Biochemist: The target is a DUF1845 domain-containing protein from Alteromonas.

Its sequence is: MDKLAIKLNTAPKTTGLRPSNVNTKAGPRTRIVYSKPIKINHGQVFSKYKIVERIARNTVVIISSFYRCKHPDAKDLFDDYISSVIDAQKESVANQKAELVKALKQAEQKGFKFDLQGNPATIDIVISNPHVHQVADLLVNIDENIDMLTKLSVIDLINDDVYQQHEKFALYCIDYIDKSLTVLLQRLNKEFSFKPNKSVSKNNTSDVDFTKIKAFLKELHSDASTAVTG

The starting minibinder is: DEEEDDYDDVEELIFEILLYVYYGNDSSNITFEEIIKALEQLSAEELKQALQALEFFEKYYTKTVKKLKEIINIIRELIEEKEDDD

All structures and changes in binding here are predictions, not measurements. What happens with the binder edits Y7R and Y60E?

Structural biologist: They are predicted to impair binding severely. The binder's loop residue Y7 lies against target D175 and hydrogen-bonds to D178, while Y60, in helix 3, nestles among target S92, N95, Q96, E99, H166 and F169. With charged side chains replacing both rings, the binder cannot be placed reliably. Either loss could be responsible, and the starting design remains the baseline.

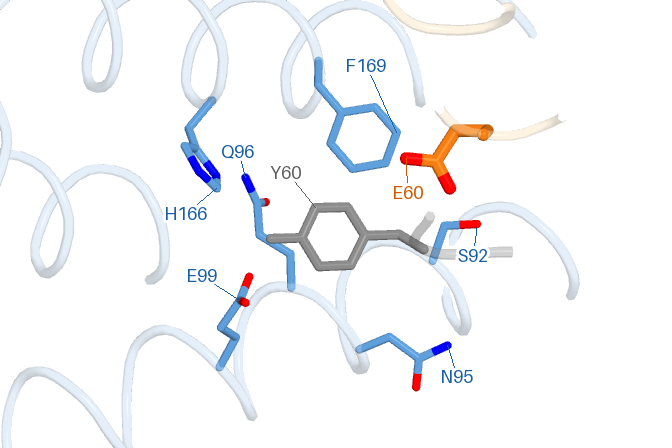
Y60E is overlaid on the earlier pose near target N95, E99 and F169, with the old side chain gray, the new one orange and target residues blue. Dashes in these pictures mark polar contacts in a single prediction; some don't hold up in repeat predictions, and the text doesn't count them.

Biochemist: What about Y23E in helix 1, with S27M in the following loop?

Structural biologist: Predicted affinity increases. Binder S27 only grazes the target, whereas methionine reaches target Y81, V183, L184 and L220. E23 gives up the tyrosine's contacts with target V85 and L220, but keeps Y81 and hydrogen-bonds to Y176. Covering that hydrophobic patch and adding a polar link may both help. This candidate becomes the baseline.

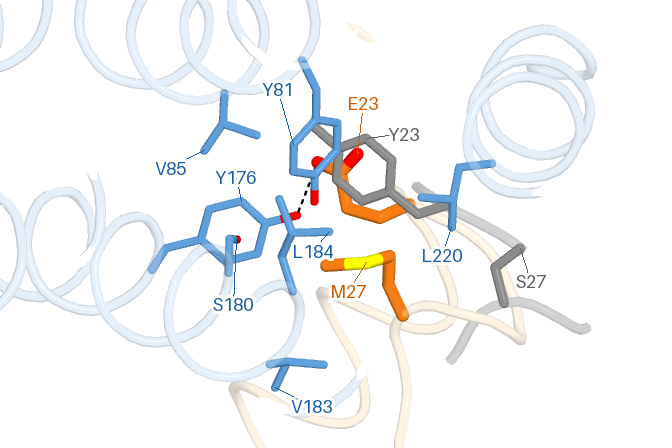
Y23E and S27M are shown with target Y81, Y176, V183, L184 and L220.

Biochemist: How do I14L in helix 1 and F56W in helix 3 fare?

Structural biologist: The pair is expected to reduce affinity. L14 touches target Y172 more than isoleucine does, and W56 retains target Q165, H166 and F169 while adding a hydrogen bond to Q165. These contacts don't explain the setback, and neither edit is kept.

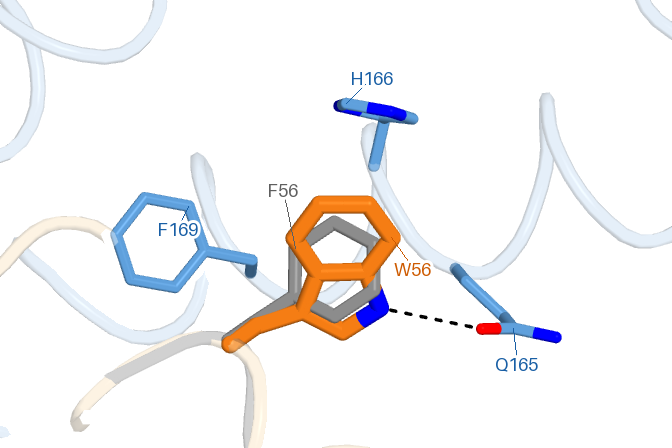
F56W is shown beside target Q165, H166 and F169.

Biochemist: And Q49M with F56L, both in helix 3?

Structural biologist: They are predicted to be harmless, with no gain. Binder position 49 stays peripheral, brushing target K168 instead of Y172. L56 meets the same target residues as phenylalanine, suggesting that a nonpolar side chain can serve there without a ring. The baseline stands.

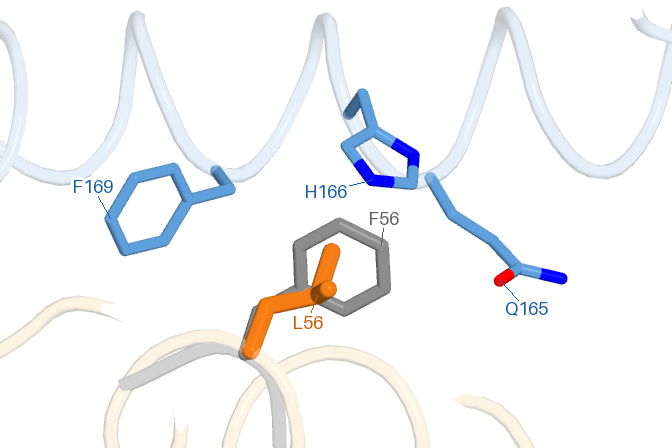
F56L is drawn against target Q165, H166 and F169.

Biochemist: What do the loop edits Y7I and V65W do?

Structural biologist: They are predicted to destabilize the complex, so both are dropped. Lacking tyrosine's reach and hydroxyl, I7 loses the contact with target D175 and the hydrogen bond to D178. W65 finds target A227 where valine has no steady partner, but the binder shifts, and its E3 and D6 lose salt bridges to target R57 and K50. Y7 may help anchor this acidic stretch, though the tryptophan could also drive the shift.

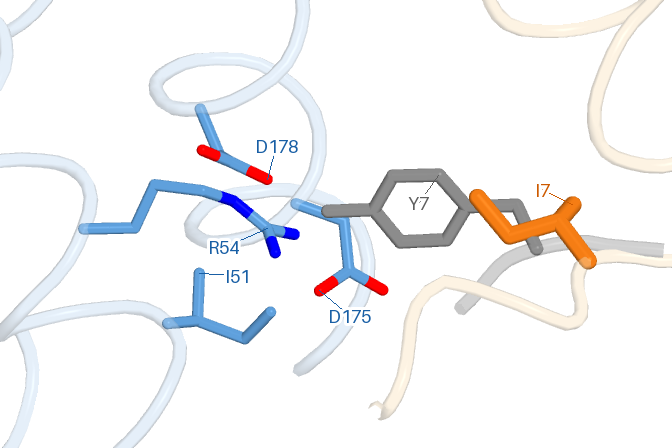
Y7I appears with target I51, R54, D175 and D178.

Biochemist: How about E3Y and T64V, also in loops?

Structural biologist: Predicted affinity is essentially unchanged. Y3 forfeits the glutamate's salt bridge to target R57 but keeps the contact and backbone hydrogen bond with R54, which may explain the tolerance. Neither threonine nor valine at binder position 64 engages the target consistently. The baseline stays.

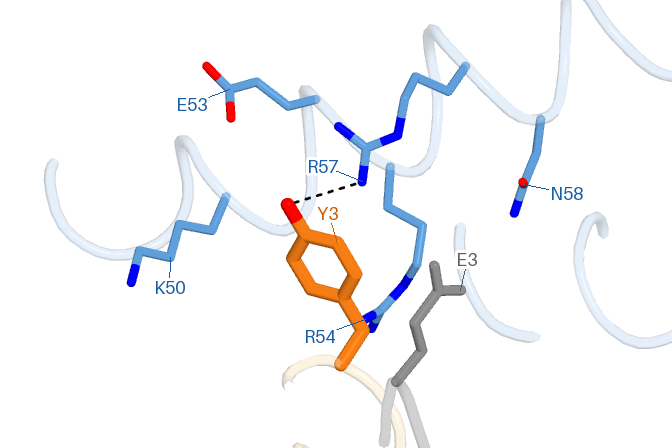
E3Y is shown near target K50, R54 and R57.

Biochemist: What follows from F15L and L18A in helix 1?

Structural biologist: Predicted affinity decreases. Binder F15 spreads across target Y172, D175, Y176 and K179. Leucine no longer reaches Y172, and binder E11 loses its hydrogen bond to that residue too. A18 still touches target Y176, but offers less surface than leucine. Hydrophobic bulk seems to matter along these tyrosines, although the edits aren't separated. Neither is retained.

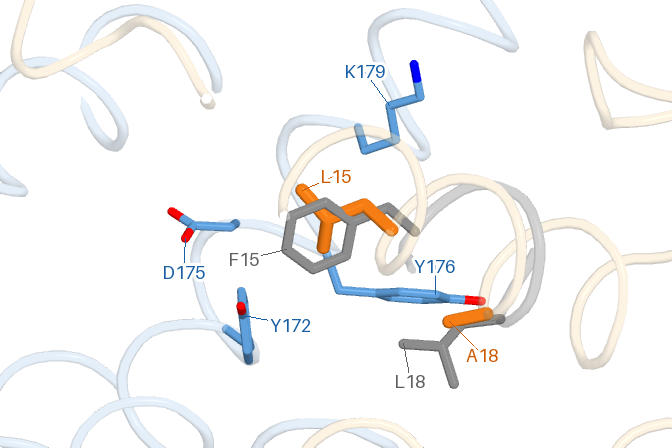
F15L and L18A face target Y172, D175, Y176 and K179.

Biochemist: Suppose F56L is paired with E16D in helix 1?

Structural biologist: That candidate is predicted to be neutral. D16 forms a salt bridge with target K179, which E16 only skims in the baseline, and L56 again preserves the phenylalanine's contacts. The new charge pair may barely repay the cost of shedding water. The baseline is unchanged.

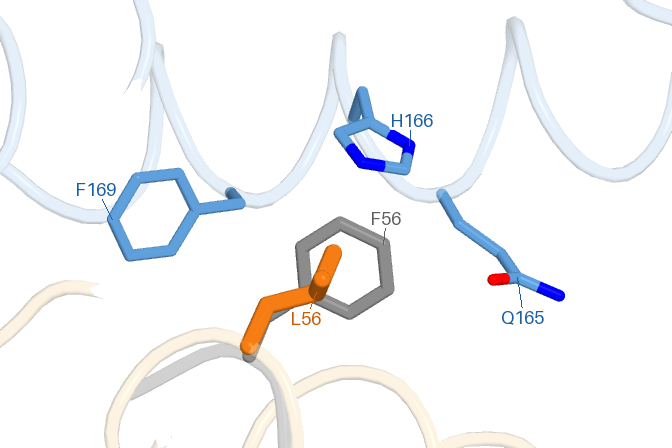
F56L sits alongside target Q165, H166 and F169.

Biochemist: And F56L with T62P, in the loop after helix 3?

Structural biologist: This combination is predicted to improve binding. L56 holds the same partners as before, while P62 keeps the threonine's contact with target E91 and adds A88. Elsewhere, binder D26 gains target F216, and binder Y61 loses its hydrogen bond to target Q89. Proline may stiffen the loop and present a nonpolar ring to the alanine. The neutral F56L candidates hint that proline matters, but it never appears alone. Both edits enter the baseline.

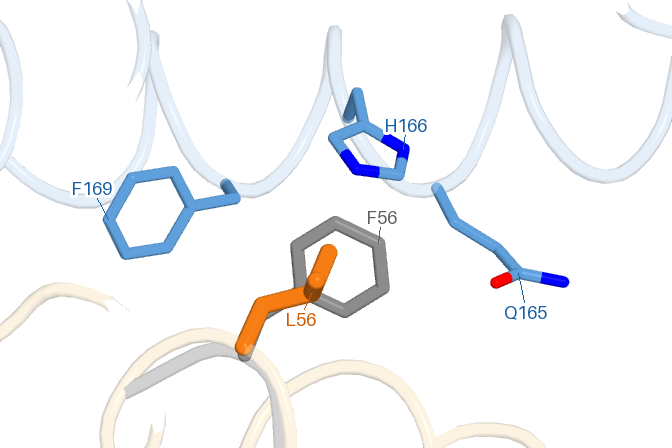
F56L is displayed with target Q165, H166 and F169.

Biochemist: What is the effect of E11Y and L19M in helix 1?

Structural biologist: Little change in affinity is expected. Y11 trades the glutamate's hydrogen bond to target Y172 for one to D175, and M19 adds target K179 to the leucine's contacts with Y176 and S180. However, binder D6 loses its salt bridge to target R54, and binder Y7 its hydrogen bond to D175. Gains and losses may cancel, and neither edit is adopted.

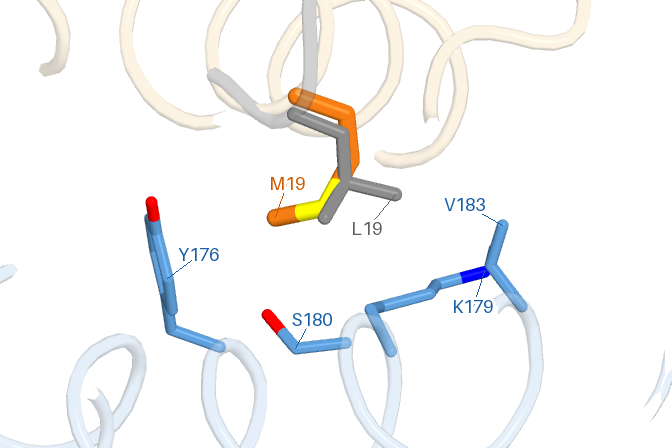
L19M is shown among target Y176, K179, S180 and V183.

Biochemist: What about Q52I and F57W in helix 3?

Structural biologist: Predicted binding stays about level. I52 rests against target Q165, as glutamine does. The larger ring of W57 keeps target F169 and C173, leaves Y172 and reaches Q89 and Y176. The binder shifts, with its D5 replacing D6 in the salt bridge to target R54. The extra bulk seems accommodated without benefit, so the baseline holds.

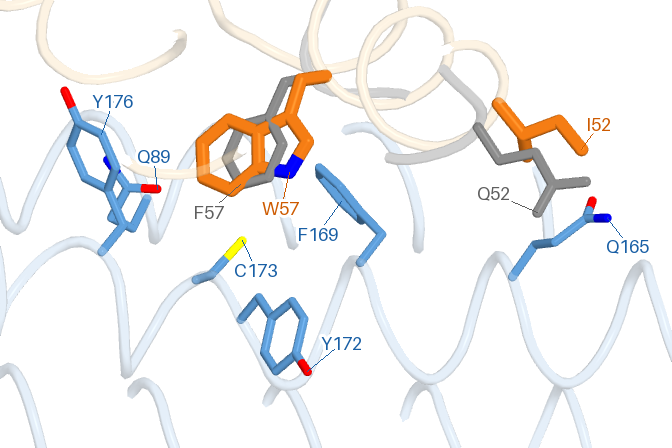
F57W and Q52I appear with target Q89, Q165, F169, Y172, C173 and Y176.

Biochemist: How does the candidate with Y22F in helix 1 and the loop edit Y61A do?

Structural biologist: It is predicted to be harmless, though it doesn't displace the baseline. Binder position 22 only brushes target Y176, with or without its hydroxyl. A61 loses the tyrosine's contact with target A88 and just grazes S92. Neither that hydroxyl nor the Y61 ring appears essential.

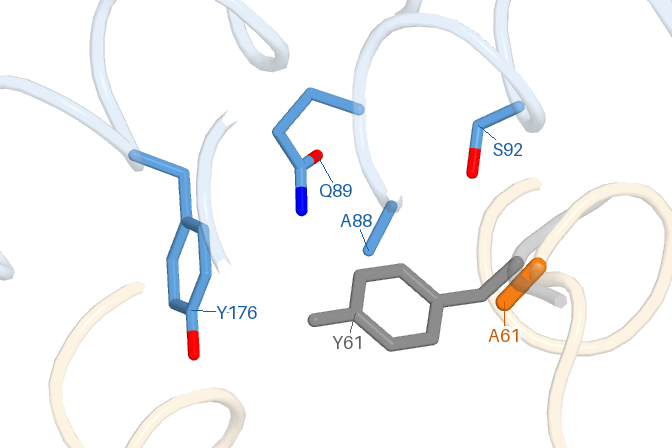
Y61A is drawn near target A88, Q89, S92 and Y176.

Biochemist: What if E4D, in the opening loop, accompanies E23Y, which restores the original tyrosine?

Structural biologist: Predicted affinity hardly moves. Binder position 4 remains marginal to target R54. E23 hydrogen-bonds to target Y81 and Y176, whereas Y23 bonds to target S84 and lies against Y81, V85 and L220. Both arrangements seem serviceable, suggesting that the earlier gain owes more to M27 than to E23, provided E4D has little effect. The baseline keeps E4 and E23.

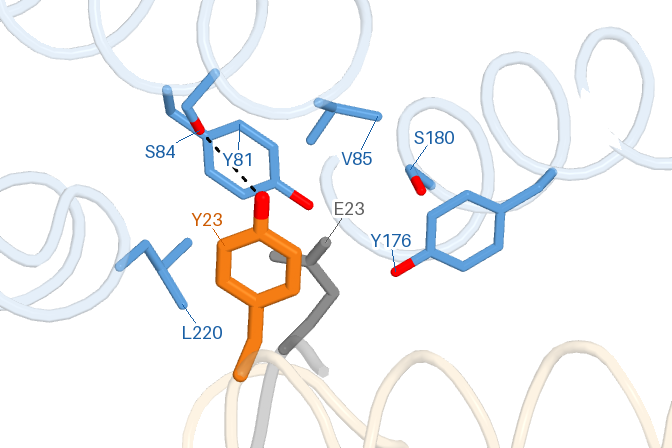
E23Y is shown with target Y81, S84, V85, Y176 and L220.

Biochemist: And E4D with K67E in helix 4?

Structural biologist: These are expected to leave affinity much as it is. D4 skims target K3 instead of R54, and binder position 67 has no lasting target contact with either charge. Both probably lie too far out to matter, and neither is carried forward.

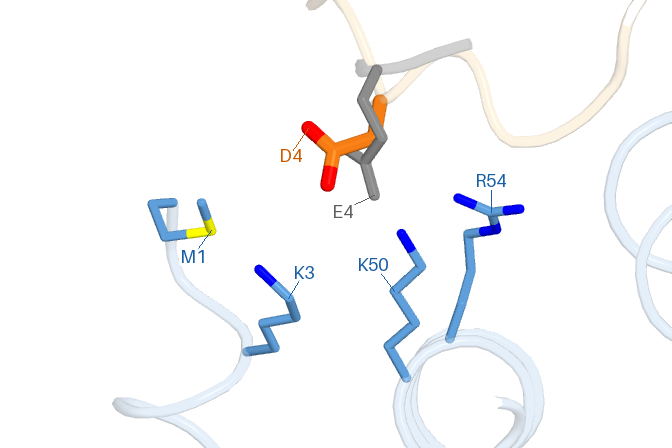
E4D is pictured with target M1, K3, K50 and R54.

Biochemist: What happens with L18V and L19T in helix 1?

Structural biologist: They are predicted to be very harmful. V18 still meets target Y176, but T19 loses the leucine's hold on target Y176 and S180 and merely grazes Y172. The binder shifts, breaking the links from its D6 to target R54 and from its Y7 to target D178. Both replacements are shorter and beta-branched, which suits helices less well, and threonine is polar, so the helix and its hydrophobic face may both suffer. The baseline stays.

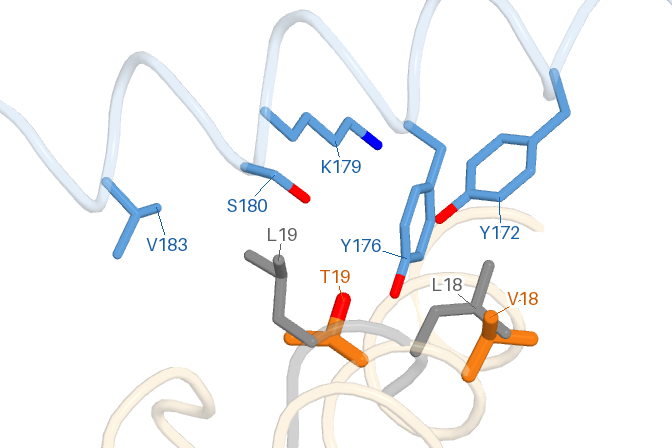
L19T and L18V are shown with target Y172, Y176, K179 and S180.

Biochemist: Which design comes out best overall?

Structural biologist: The one carrying Y23E, S27M, F56L and T62P. Its interface is modelled with confidence, and together these edits are expected to enhance affinity over the start.

Its sequence is: DEEEDDYDDVEELIFEILLYVYEGNDMSNITFEEIIKALEQLSAEELKQALQALELFEKYYPKTVKKLKEIINIIRELIEEKEDDD

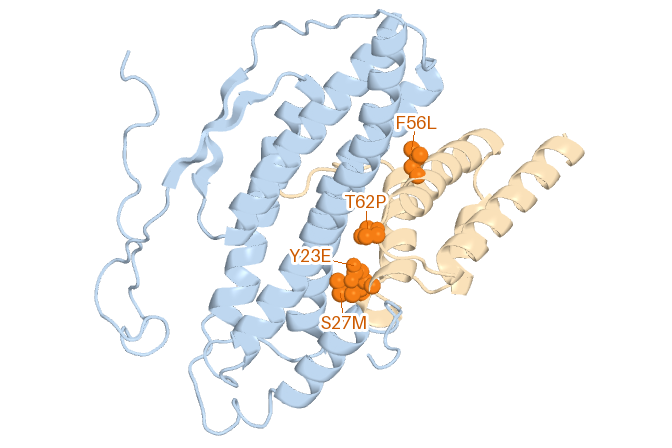
The whole final complex shows the target in pale blue and the binder in pale orange, with side chains that differ from the start as orange spheres.

Biochemist: So what does this target want from a binder?

Structural biologist: The predictions favor substantial hydrophobic side chains on helix 1, with binder F15, L18 and L19 covering the target helix around Y172 and Y176. They also favor a long nonpolar residue like M27 against target Y81, V183, L184 and L220, and keeping binder Y7 and Y60, whose tyrosines combine broad contact with hydrogen bonds. Near target F169, binder position 56 accepts leucine or phenylalanine, and position 57 phenylalanine or tryptophan. L56 is favored together with P62, which sits by target A88 and E91. Binder D6, E12 and K59 supply complementary charges, though no edit tests them.

Binder positions 3, 4, 22, 23, 49, 61, 64 and 67 look tolerant of the substitutions tried. Since the edits come in pairs, individual blame is uncertain, but the predictions argue against shrinking the helix 1 hydrophobes, replacing Y7 or Y60, or combining I14L with F56W. They also give little reason to expect a gain just because an edit adds a hydrogen bond or salt bridge.